The target is the bacterial small ribosomal subunit protein bS6.

Target sequence: MNKYEIMFIVKPDVEEDARNAIIENFKKVLTNTEGTVDNVNEWGLRDLAYEIKDYTKGYYVVLDTTTTPANIAEFERLSRINANMLRHLTLRRD

Starting minibinder sequence: SLKREIERAVIKAIKKYGPDFVDIMMDLKEKYPNVSSKEFLKIIIKVMKEKLGLVYNEKKKEFEPKSF

Predicted starting complex, target first:
Amino acid sequence: MNKYEIMFIVKPDVEEDARNAIIENFKKVLTNTEGTVDNVNEWGLRDLAYEIKDYTKGYYVVLDTTTTPANIAEFERLSRINANMLRHLTLRRD
Amino acid sequence: SLKREIERAVIKAIKKYGPDFVDIMMDLKEKYPNVSSKEFLKIIIKVMKEKLGLVYNEKKKEFEPKSF
Repeated sequence: MNKYEIMFIVKPDVEEDARNAIIENFKKVLTNTEGTVDNVNEWGLRDLAYEIKDYTKGYYVVLDTTTTPANIAEFERLSRINANMLRHLTLRRD
Repeated sequence: SLKREIERAVIKAIKKYGPDFVDIMMDLKEKYPNVSSKEFLKIIIKVMKEKLGLVYNEKKKEFEPKSF
């Protein structure tokens, strides 16, 4: 397993309950078979440096995780197809 | 590897400079998905200097404010 830092931005009009469900689902994906989510840091609602599809704000979440490359690949796949996600970035931290 | 070196440097910069650094990195990753690590680092250095006034210290492997 490797250590990663994941940042993602949720659309600002997503309700808190739906946003929490997104976060919990990603935690399940990152812990499939093995792995841990070591920290969840919600930066919250912030101005975007770039306007994206008429959005000027987004809800930023940072996850620290120790997980498999397979779980990372599934996270990235799900992030690309999630209509409530604006952007994501995965970096290896170890 | 150079890729891991870049990613560690980016993580340090994100912690120091916050969301503006993250947003630029997300944009660059989308625009340049298939460039070599060497080319990607050159792009990051150029854009961070232009947009945030940061310079890359090759010895420390860190982004830092431009000295006056």

Every structure and effect described here is a computed prediction, with no binding measurements behind it.

## Trial 1: M26E

The binder's M26, in helix 2, lies against target M7, I9, R87, H88 and L89. Looking at M26E, the predicted binding verdict is strongly unfavorable compared with the parent sequence (the best design so far, here the starting one). No reliable complex emerges, probably because a charged carboxylate is costly to bury in this largely nonpolar site.

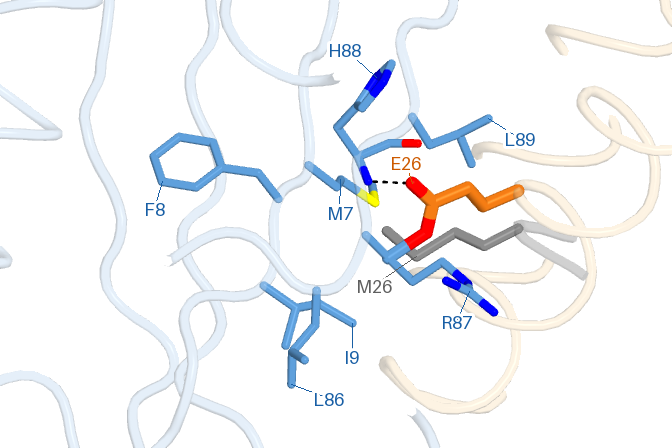
M26E near target M7, I9 and R87 to L89, with the old side chain gray, the new one orange and target residues blue. Here and below, any dashes link polar atoms that lie close in one sampled model; a bond that most other predictions lack is treated as absent in the text.

## Trial 2: I11W/M26I

I11, in helix 1, touches target E5, L91 and R93, and M26 occupies the site beside target M7 and I9. Predicted affinity for the I11W/M26I variant drops steeply. W11 trades target R93 for V62, while I26 keeps only R87 and L89. The short, branched isoleucine may underfill its site, and the tryptophan may pry the helices away: binder I14 also loses target M7, and binder V22 loses W43.

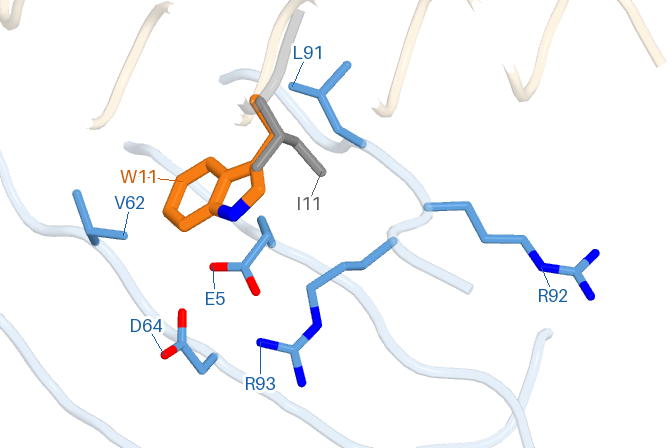
I11W with target E5, V62, L91 and R93.

## Trial 3: I24M/M26R

I24, in helix 2, only grazes target Y50, whereas M26 is surrounded by target residues. After I24M/M26R, the binder is expected to show a large loss in affinity and cannot be placed with confidence. Arginine is the likelier cause, since it would bring positive charge into a nonpolar site next to target R87, but I24M is not tested alone.

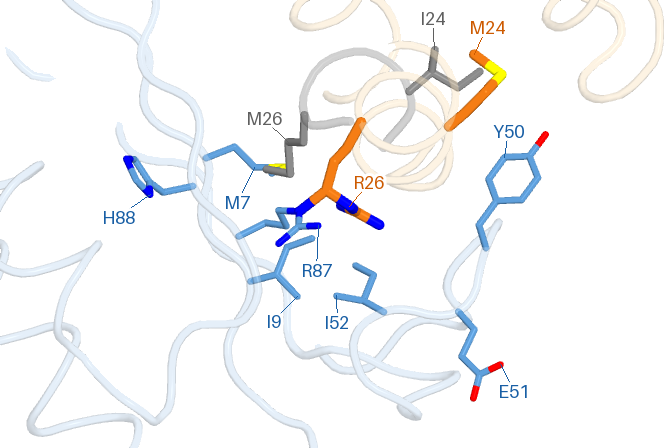
I24M/M26R with target M7, I9, Y50 and R87.

## Trial 4: E7D/P33A

E7, in helix 1, rests on target L91 and hydrogen-bonds to the R92 backbone; P33, in a loop, makes no lasting contact. With E7D/P33A applied, predicted binding is roughly maintained. D7 keeps those interactions and also leans on target R92, so a shorter acid appears sufficient. A33 stays off the interface, and neither change is kept.

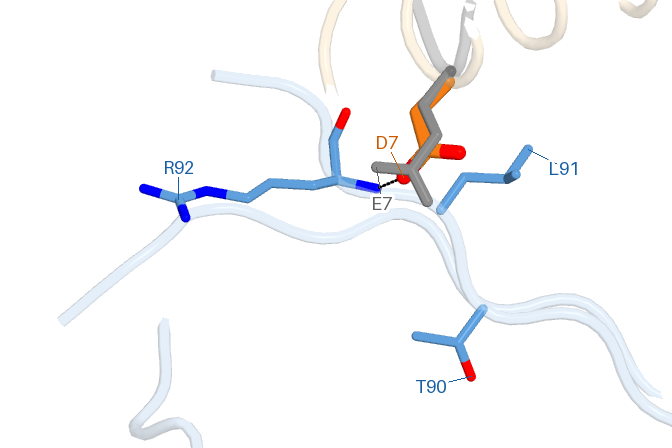
E7D beside target T90, L91 and R92.

## Trial 5: V10A/E58F

V10, in helix 1, contacts target L91, while the loop residue E58 has no consistent partner. Relative to the parent sequence, V10A/E58F gives a roughly equivalent binder in the prediction. A10 hardly reaches target L91 and F58 finds no partner, but binder M25 now meets target L89. The valine contact may be minor or compensated for. The parent sequence stays.

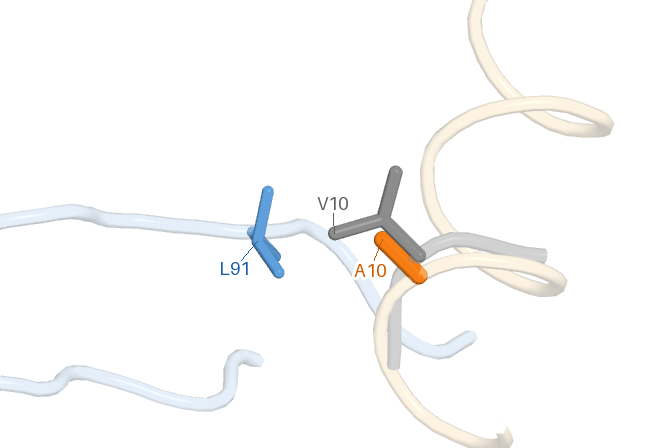
V10A opposite target L91.

## Trial 6: R4D

R4, in helix 1, lies against target R92, putting like charges close together. Introducing R4D decreases the binder's predicted affinity. D4 only brushes target R92 and forms no salt bridge. The long arginine's packing may be worth more than its repulsion costs, so an opposite charge that falls short is a poor exchange.

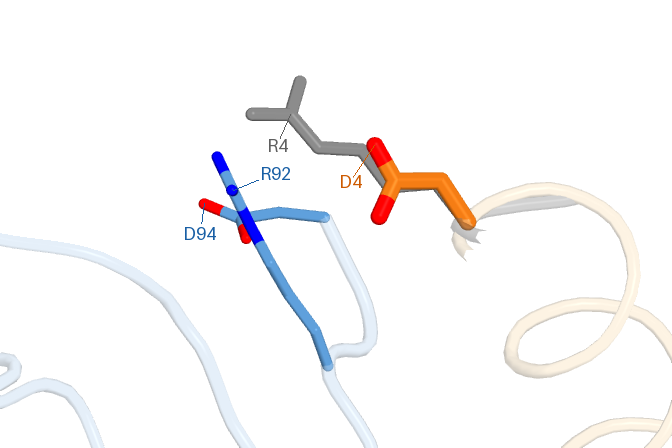
R4D near target R92 and D94.

## Trial 7: E7D/K15H

E7 contacts target L91 and the R92 backbone, and K15, in helix 1, scarcely touches target E5. Looking at E7D/K15H, the predicted verdict is favorable, and both changes enter the parent sequence. D7 behaves as in trial 4, while H15 sits against target E5 and hydrogen-bonds to it. Since E7D/P33A is neutral, the histidine is the more plausible source of the gain, perhaps because its ring holds a donor more steadily than lysine does.

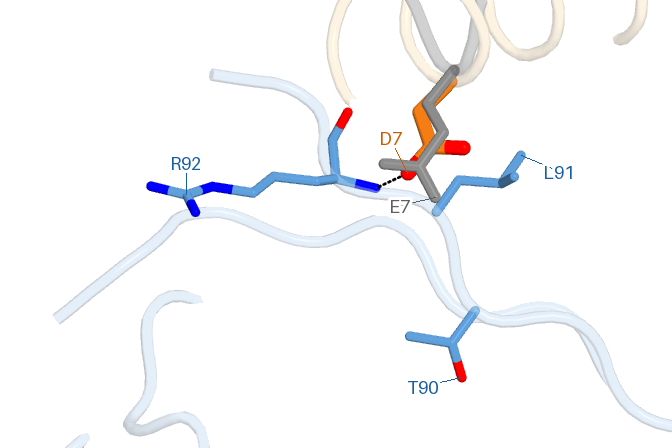
E7D with target T90, L91 and R92.

## Trial 8: I11P/K29Q

I11 contacts target E5, L91 and R93, and K29, in helix 2, rests on target L89. Predicted affinity for the I11P/K29Q variant falls sharply, and no dependable binding mode is found. Proline lacks the amide hydrogen needed within a helix and probably distorts helix 1 where it meets the target. The share due to K29Q is unknown.

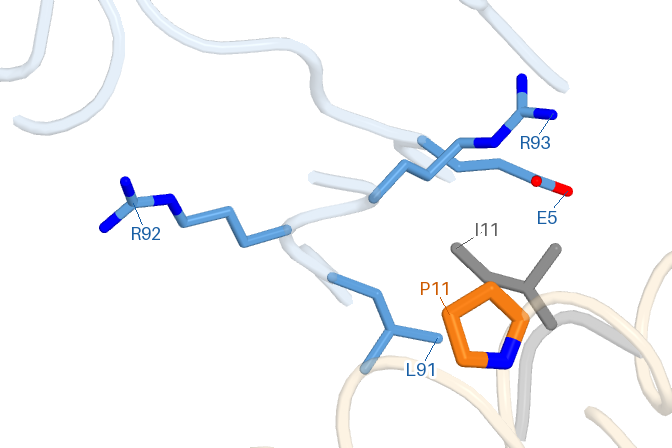
I11P near target E5, L91 and R93.

## Trial 9: R8H/V22L

R8, in helix 1, skims target R92, R93 and D94, while V22, in helix 2, contacts target M7 and W43. After R8H/V22L, the binder shows a predicted gain in affinity, and both changes are carried forward. H8 settles against target R93 and hydrogen-bonds to the D94 backbone. L22 keeps target M7 and exchanges W43 for Y60 and L89. Leucine may fill this hydrophobic patch better, and histidine may suit the arginine-rich tail, but their contributions cannot be separated.

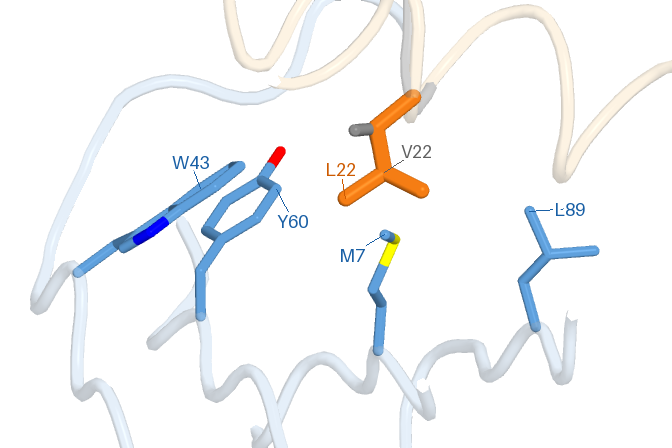
V22L among target M7, W43, Y60 and L89.

## Trial 10: D20P

D20, near the start of helix 2, makes only glancing contact with target A49. With D20P applied, binding is predicted to be enhanced, and the change joins the parent sequence. P20 is just as peripheral, so its own contacts do not explain the gain. Proline fits the first turn of a helix and may set its position: binder D23 now lies against target Y50, and binder M26 gains a backbone hydrogen bond with R87. Binder R4 loses a hydrogen bond to the target D94 backbone, and E30 stops packing against R87.

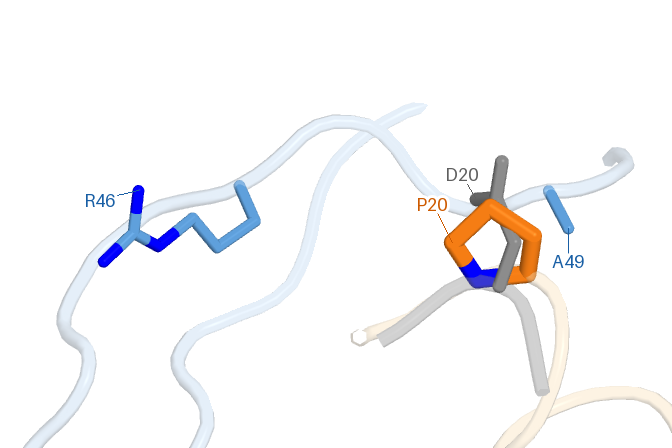
D20P near target R46 and A49.

## Trial 11: V10P/D23H

V10 touches target L91. D23, in helix 2, nestles against target A49, Y50 and Y60, hydrogen-bonding to Y60 and making backbone hydrogen bonds with the other two. Relative to the parent sequence, V10P/D23H makes a poorer binder in the prediction. P10 leaves the interface. H23 touches target L48, A49 and Y50 but keeps only the hydrogen bond to Y60, and binder P19 loses target W43 and R46. A strained helix 1 and a weakened polar network could both contribute.

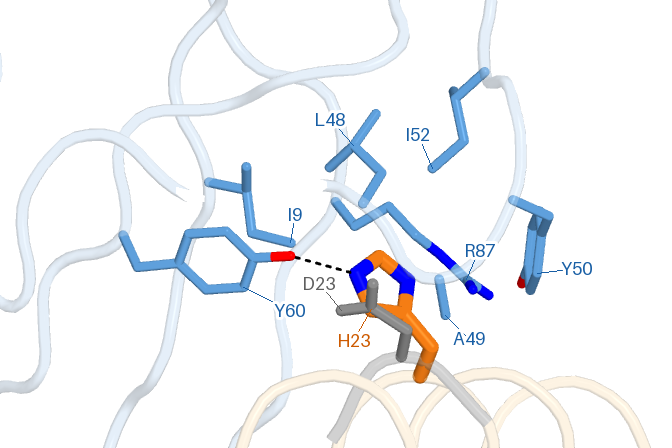
D23H with target L48, A49, Y50 and Y60.

## Trial 12: L22I/D23K

L22 contacts target M7 and Y60, and D23 bonds to target A49, Y50 and Y60. Introducing L22I/D23K greatly decreases predicted affinity. I22 keeps its partners and adds target W43. K23 shifts to target L48, Y50 and I52, hydrogen-bonding only to Y50, while binder M26 loses its backbone bond with R87. The lysine looks the more disruptive change, since its amine cannot replace aspartate as a hydrogen-bond acceptor.

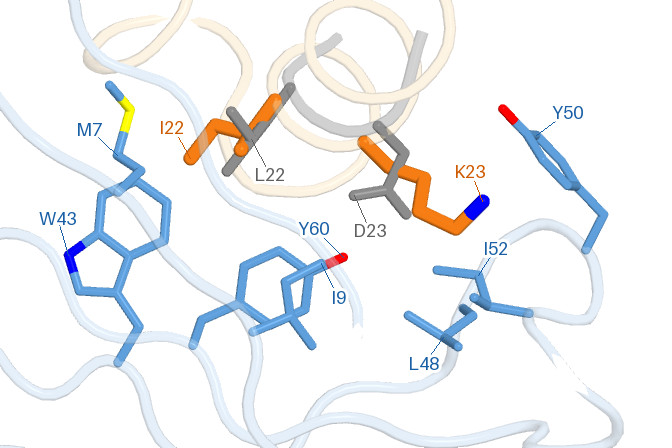
L22I/D23K with target M7, W43, L48, Y50, I52 and Y60.

## Trial 13: M26F

M26 lies among target M7, I9, R87, H88 and L89, with a backbone hydrogen bond to R87. Looking at M26F, the predicted verdict is neutral, so methionine stays. F26 reproduces all of these contacts. Taken with the earlier trials, this suggests that the site needs a nonpolar side chain with enough reach, whether flexible or aromatic.

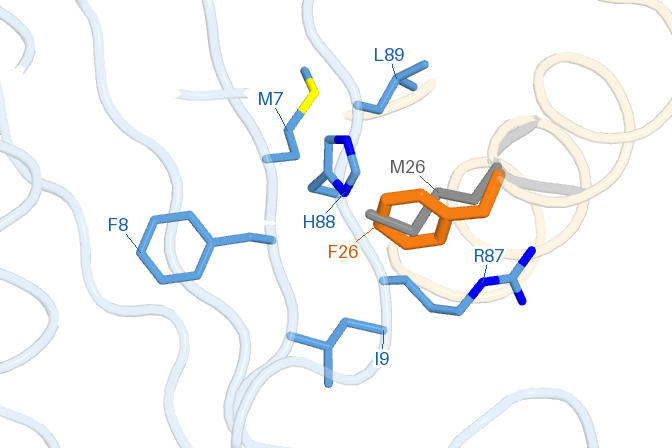
M26F among target M7, I9, R87, H88 and L89.

## Trial 14: I14L/D27E

I14, in helix 1, touches target M7 and W43. D27, in helix 2, rests on and hydrogen-bonds to target Y50 and forms a salt bridge with R87. Predicted affinity for the I14L/D27E variant goes down. L14 loses target W43, and E27 keeps Y50 but loses the salt bridge. Binder M26 also gives up its backbone bond with target R87. Both changes preserve chemistry, so side-chain shape or length probably matters at one or both positions.

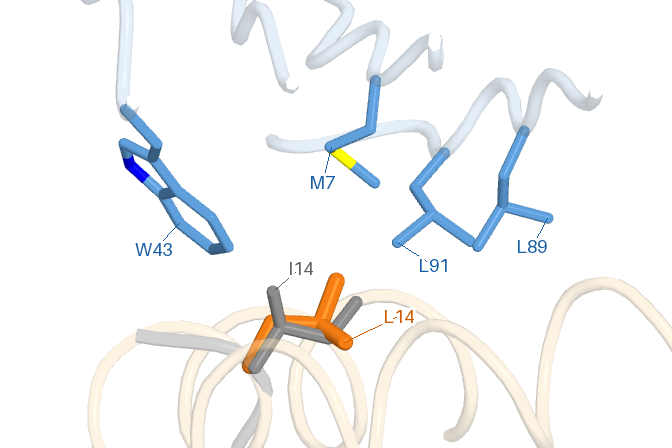
I14L near target M7 and W43.

## Trial 15: D7Y/L22Y

D7 contacts target L91 and R92, bonding to the R92 backbone, and L22 sits against target M7 and Y60. After D7Y/L22Y, the binder is expected to lose much of its affinity, and no trustworthy complex is obtained. Y22 may be too bulky for its site, and Y7 removes the carboxylate that likely secures the backbone bond. Either could be responsible.

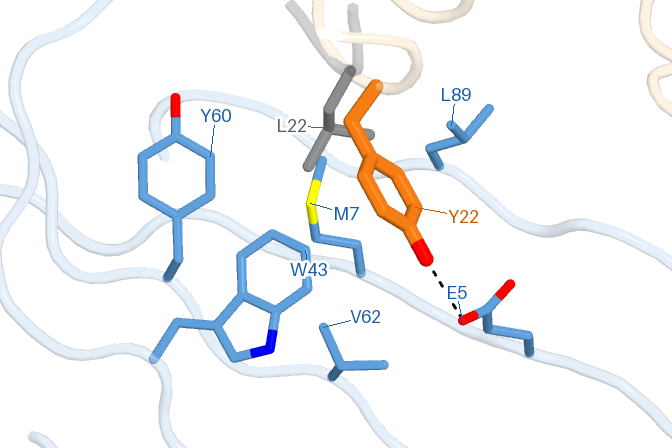
L22Y near target M7, W43, Y60 and L89.

## Trial 16: P20E/D23N

P20 is at the fringe of target A49, and D23 bonds to target A49, Y50 and Y60. With P20E/D23N applied, predicted binding is reduced. E20 makes no stable contact. N23 still touches target A49 and bonds to Y60, but loses the backbone bonds with A49 and Y50. Even a close mimic seems unable to sustain the aspartate's network, although removing the favorable proline could itself explain the decline.

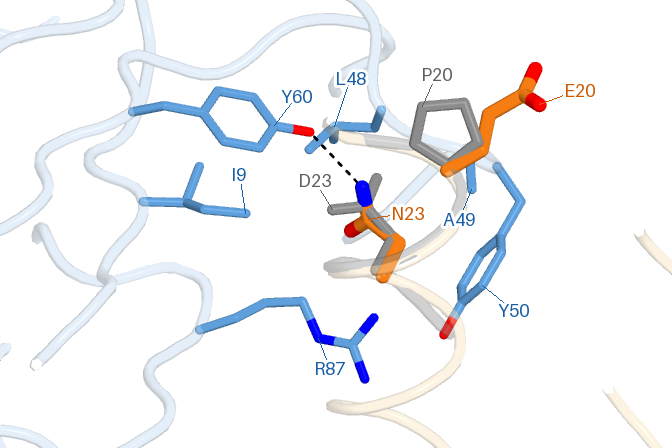
P20E/D23N with target A49, Y50 and Y60.

## Trial 17: I14Y

I14 lies against target M7 and W43. Relative to the parent sequence, I14Y is predicted to make a poorer binder. Y14 keeps both partners, adds target E5 and L91, and hydrogen-bonds to E5. However, binder H15 no longer packs against target E5, and binder P19 loses W43 and R46. The large ring appears to gain contacts by displacing its neighbors.

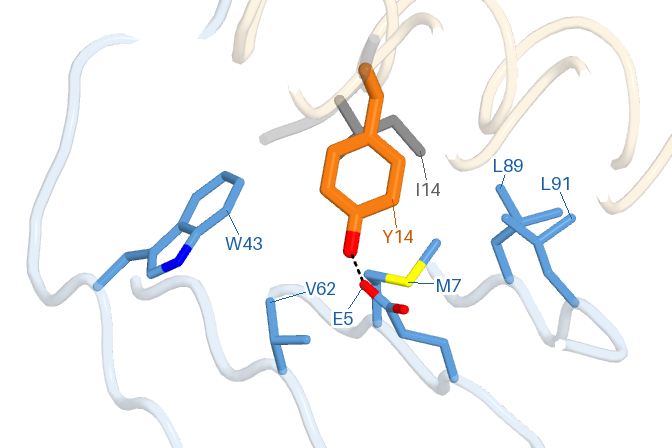
I14Y among target E5, M7, W43 and L91.

## Trial 18: H8K

H8 rests on target R93 and hydrogen-bonds to the D94 backbone. Introducing H8K leaves predicted affinity essentially unchanged, and histidine is retained. K8 lies along target R93 and D94 without the hydrogen bond. That bond therefore seems dispensable when other contact with the target's tail replaces it.

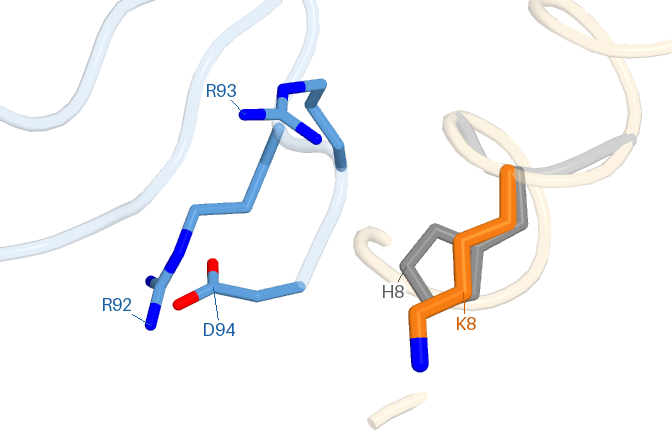
H8K beside target R92, R93 and D94.

## Trial 19: L22N/E30A

L22 contacts target M7 and Y60, and E30, in helix 2, forms a salt bridge with target R87. Looking at L22N/E30A, the predicted verdict is strongly unfavorable. N22 makes only faint contact with target M7, W43, Y60 and L89, while A30 touches R87 but cannot pair with its charge. Binder I14 loses target W43, and P19 loses Y60. A polar amide in the hydrophobic patch and the missing salt bridge may both loosen the interface.

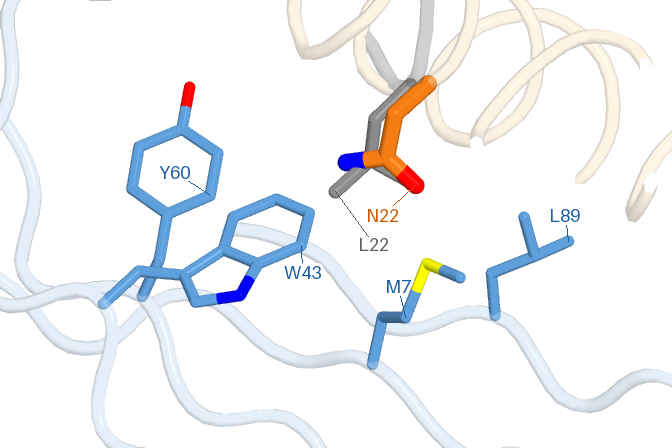
L22N among target M7, W43, Y60 and L89.

## The best design and what bS6 wants

The best design comes from trial 10 and carries E7D/R8H/K15H/D20P/V22L. It has a confidently modelled interface and is predicted to bind far better than the starting design.

Final sequence: SLKREIDHAVIKAIHKYGPPFLDIMMDLKEKYPNVSSKEFLKIIIKVMKEKLGLVYNEKKKEFEPKSF

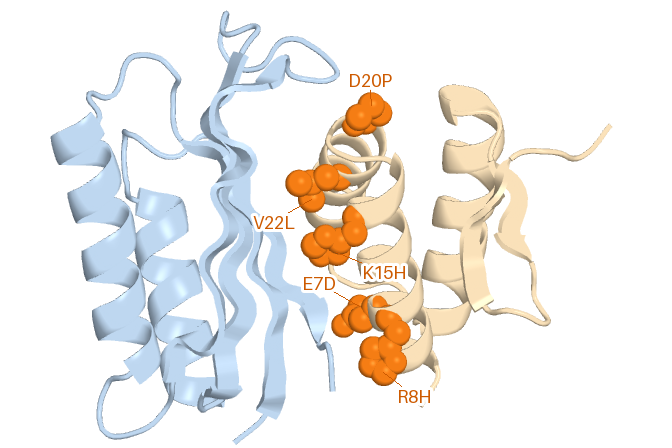
The whole final complex, with the target pale blue, the binder pale orange and the side chains changed from the start as orange spheres.

The predictions favor two binder helices that lay well-fitted nonpolar side chains across the target's strands. Position 26 takes methionine or phenylalanine against target M7, I9 and L89. Position 22 suits leucine against target M7 and Y60, and isoleucines at 11 and 14 cover target L91, M7 and W43.

Around this core, the favored binder residues are D23 for target A49, Y50 and Y60, D27 and E30 for target R87, and H15 for target E5. Along the target's tail, the predictions prefer arginine to aspartate at binder position 4, and accept either acid at 7 and histidine or lysine at 8. Proline is favored at 20, near the start of helix 2.

The predictions argue against charged or polar residues at binder positions 22 and 26, bulky rings at 11, 14 and 22, proline within helix 1, and replacing D23. Much of this evidence comes from paired changes, so it is firmest for the single changes M26E, R4D and I14Y, the last of which shows that extra contacts at one position need not improve the interface as a whole.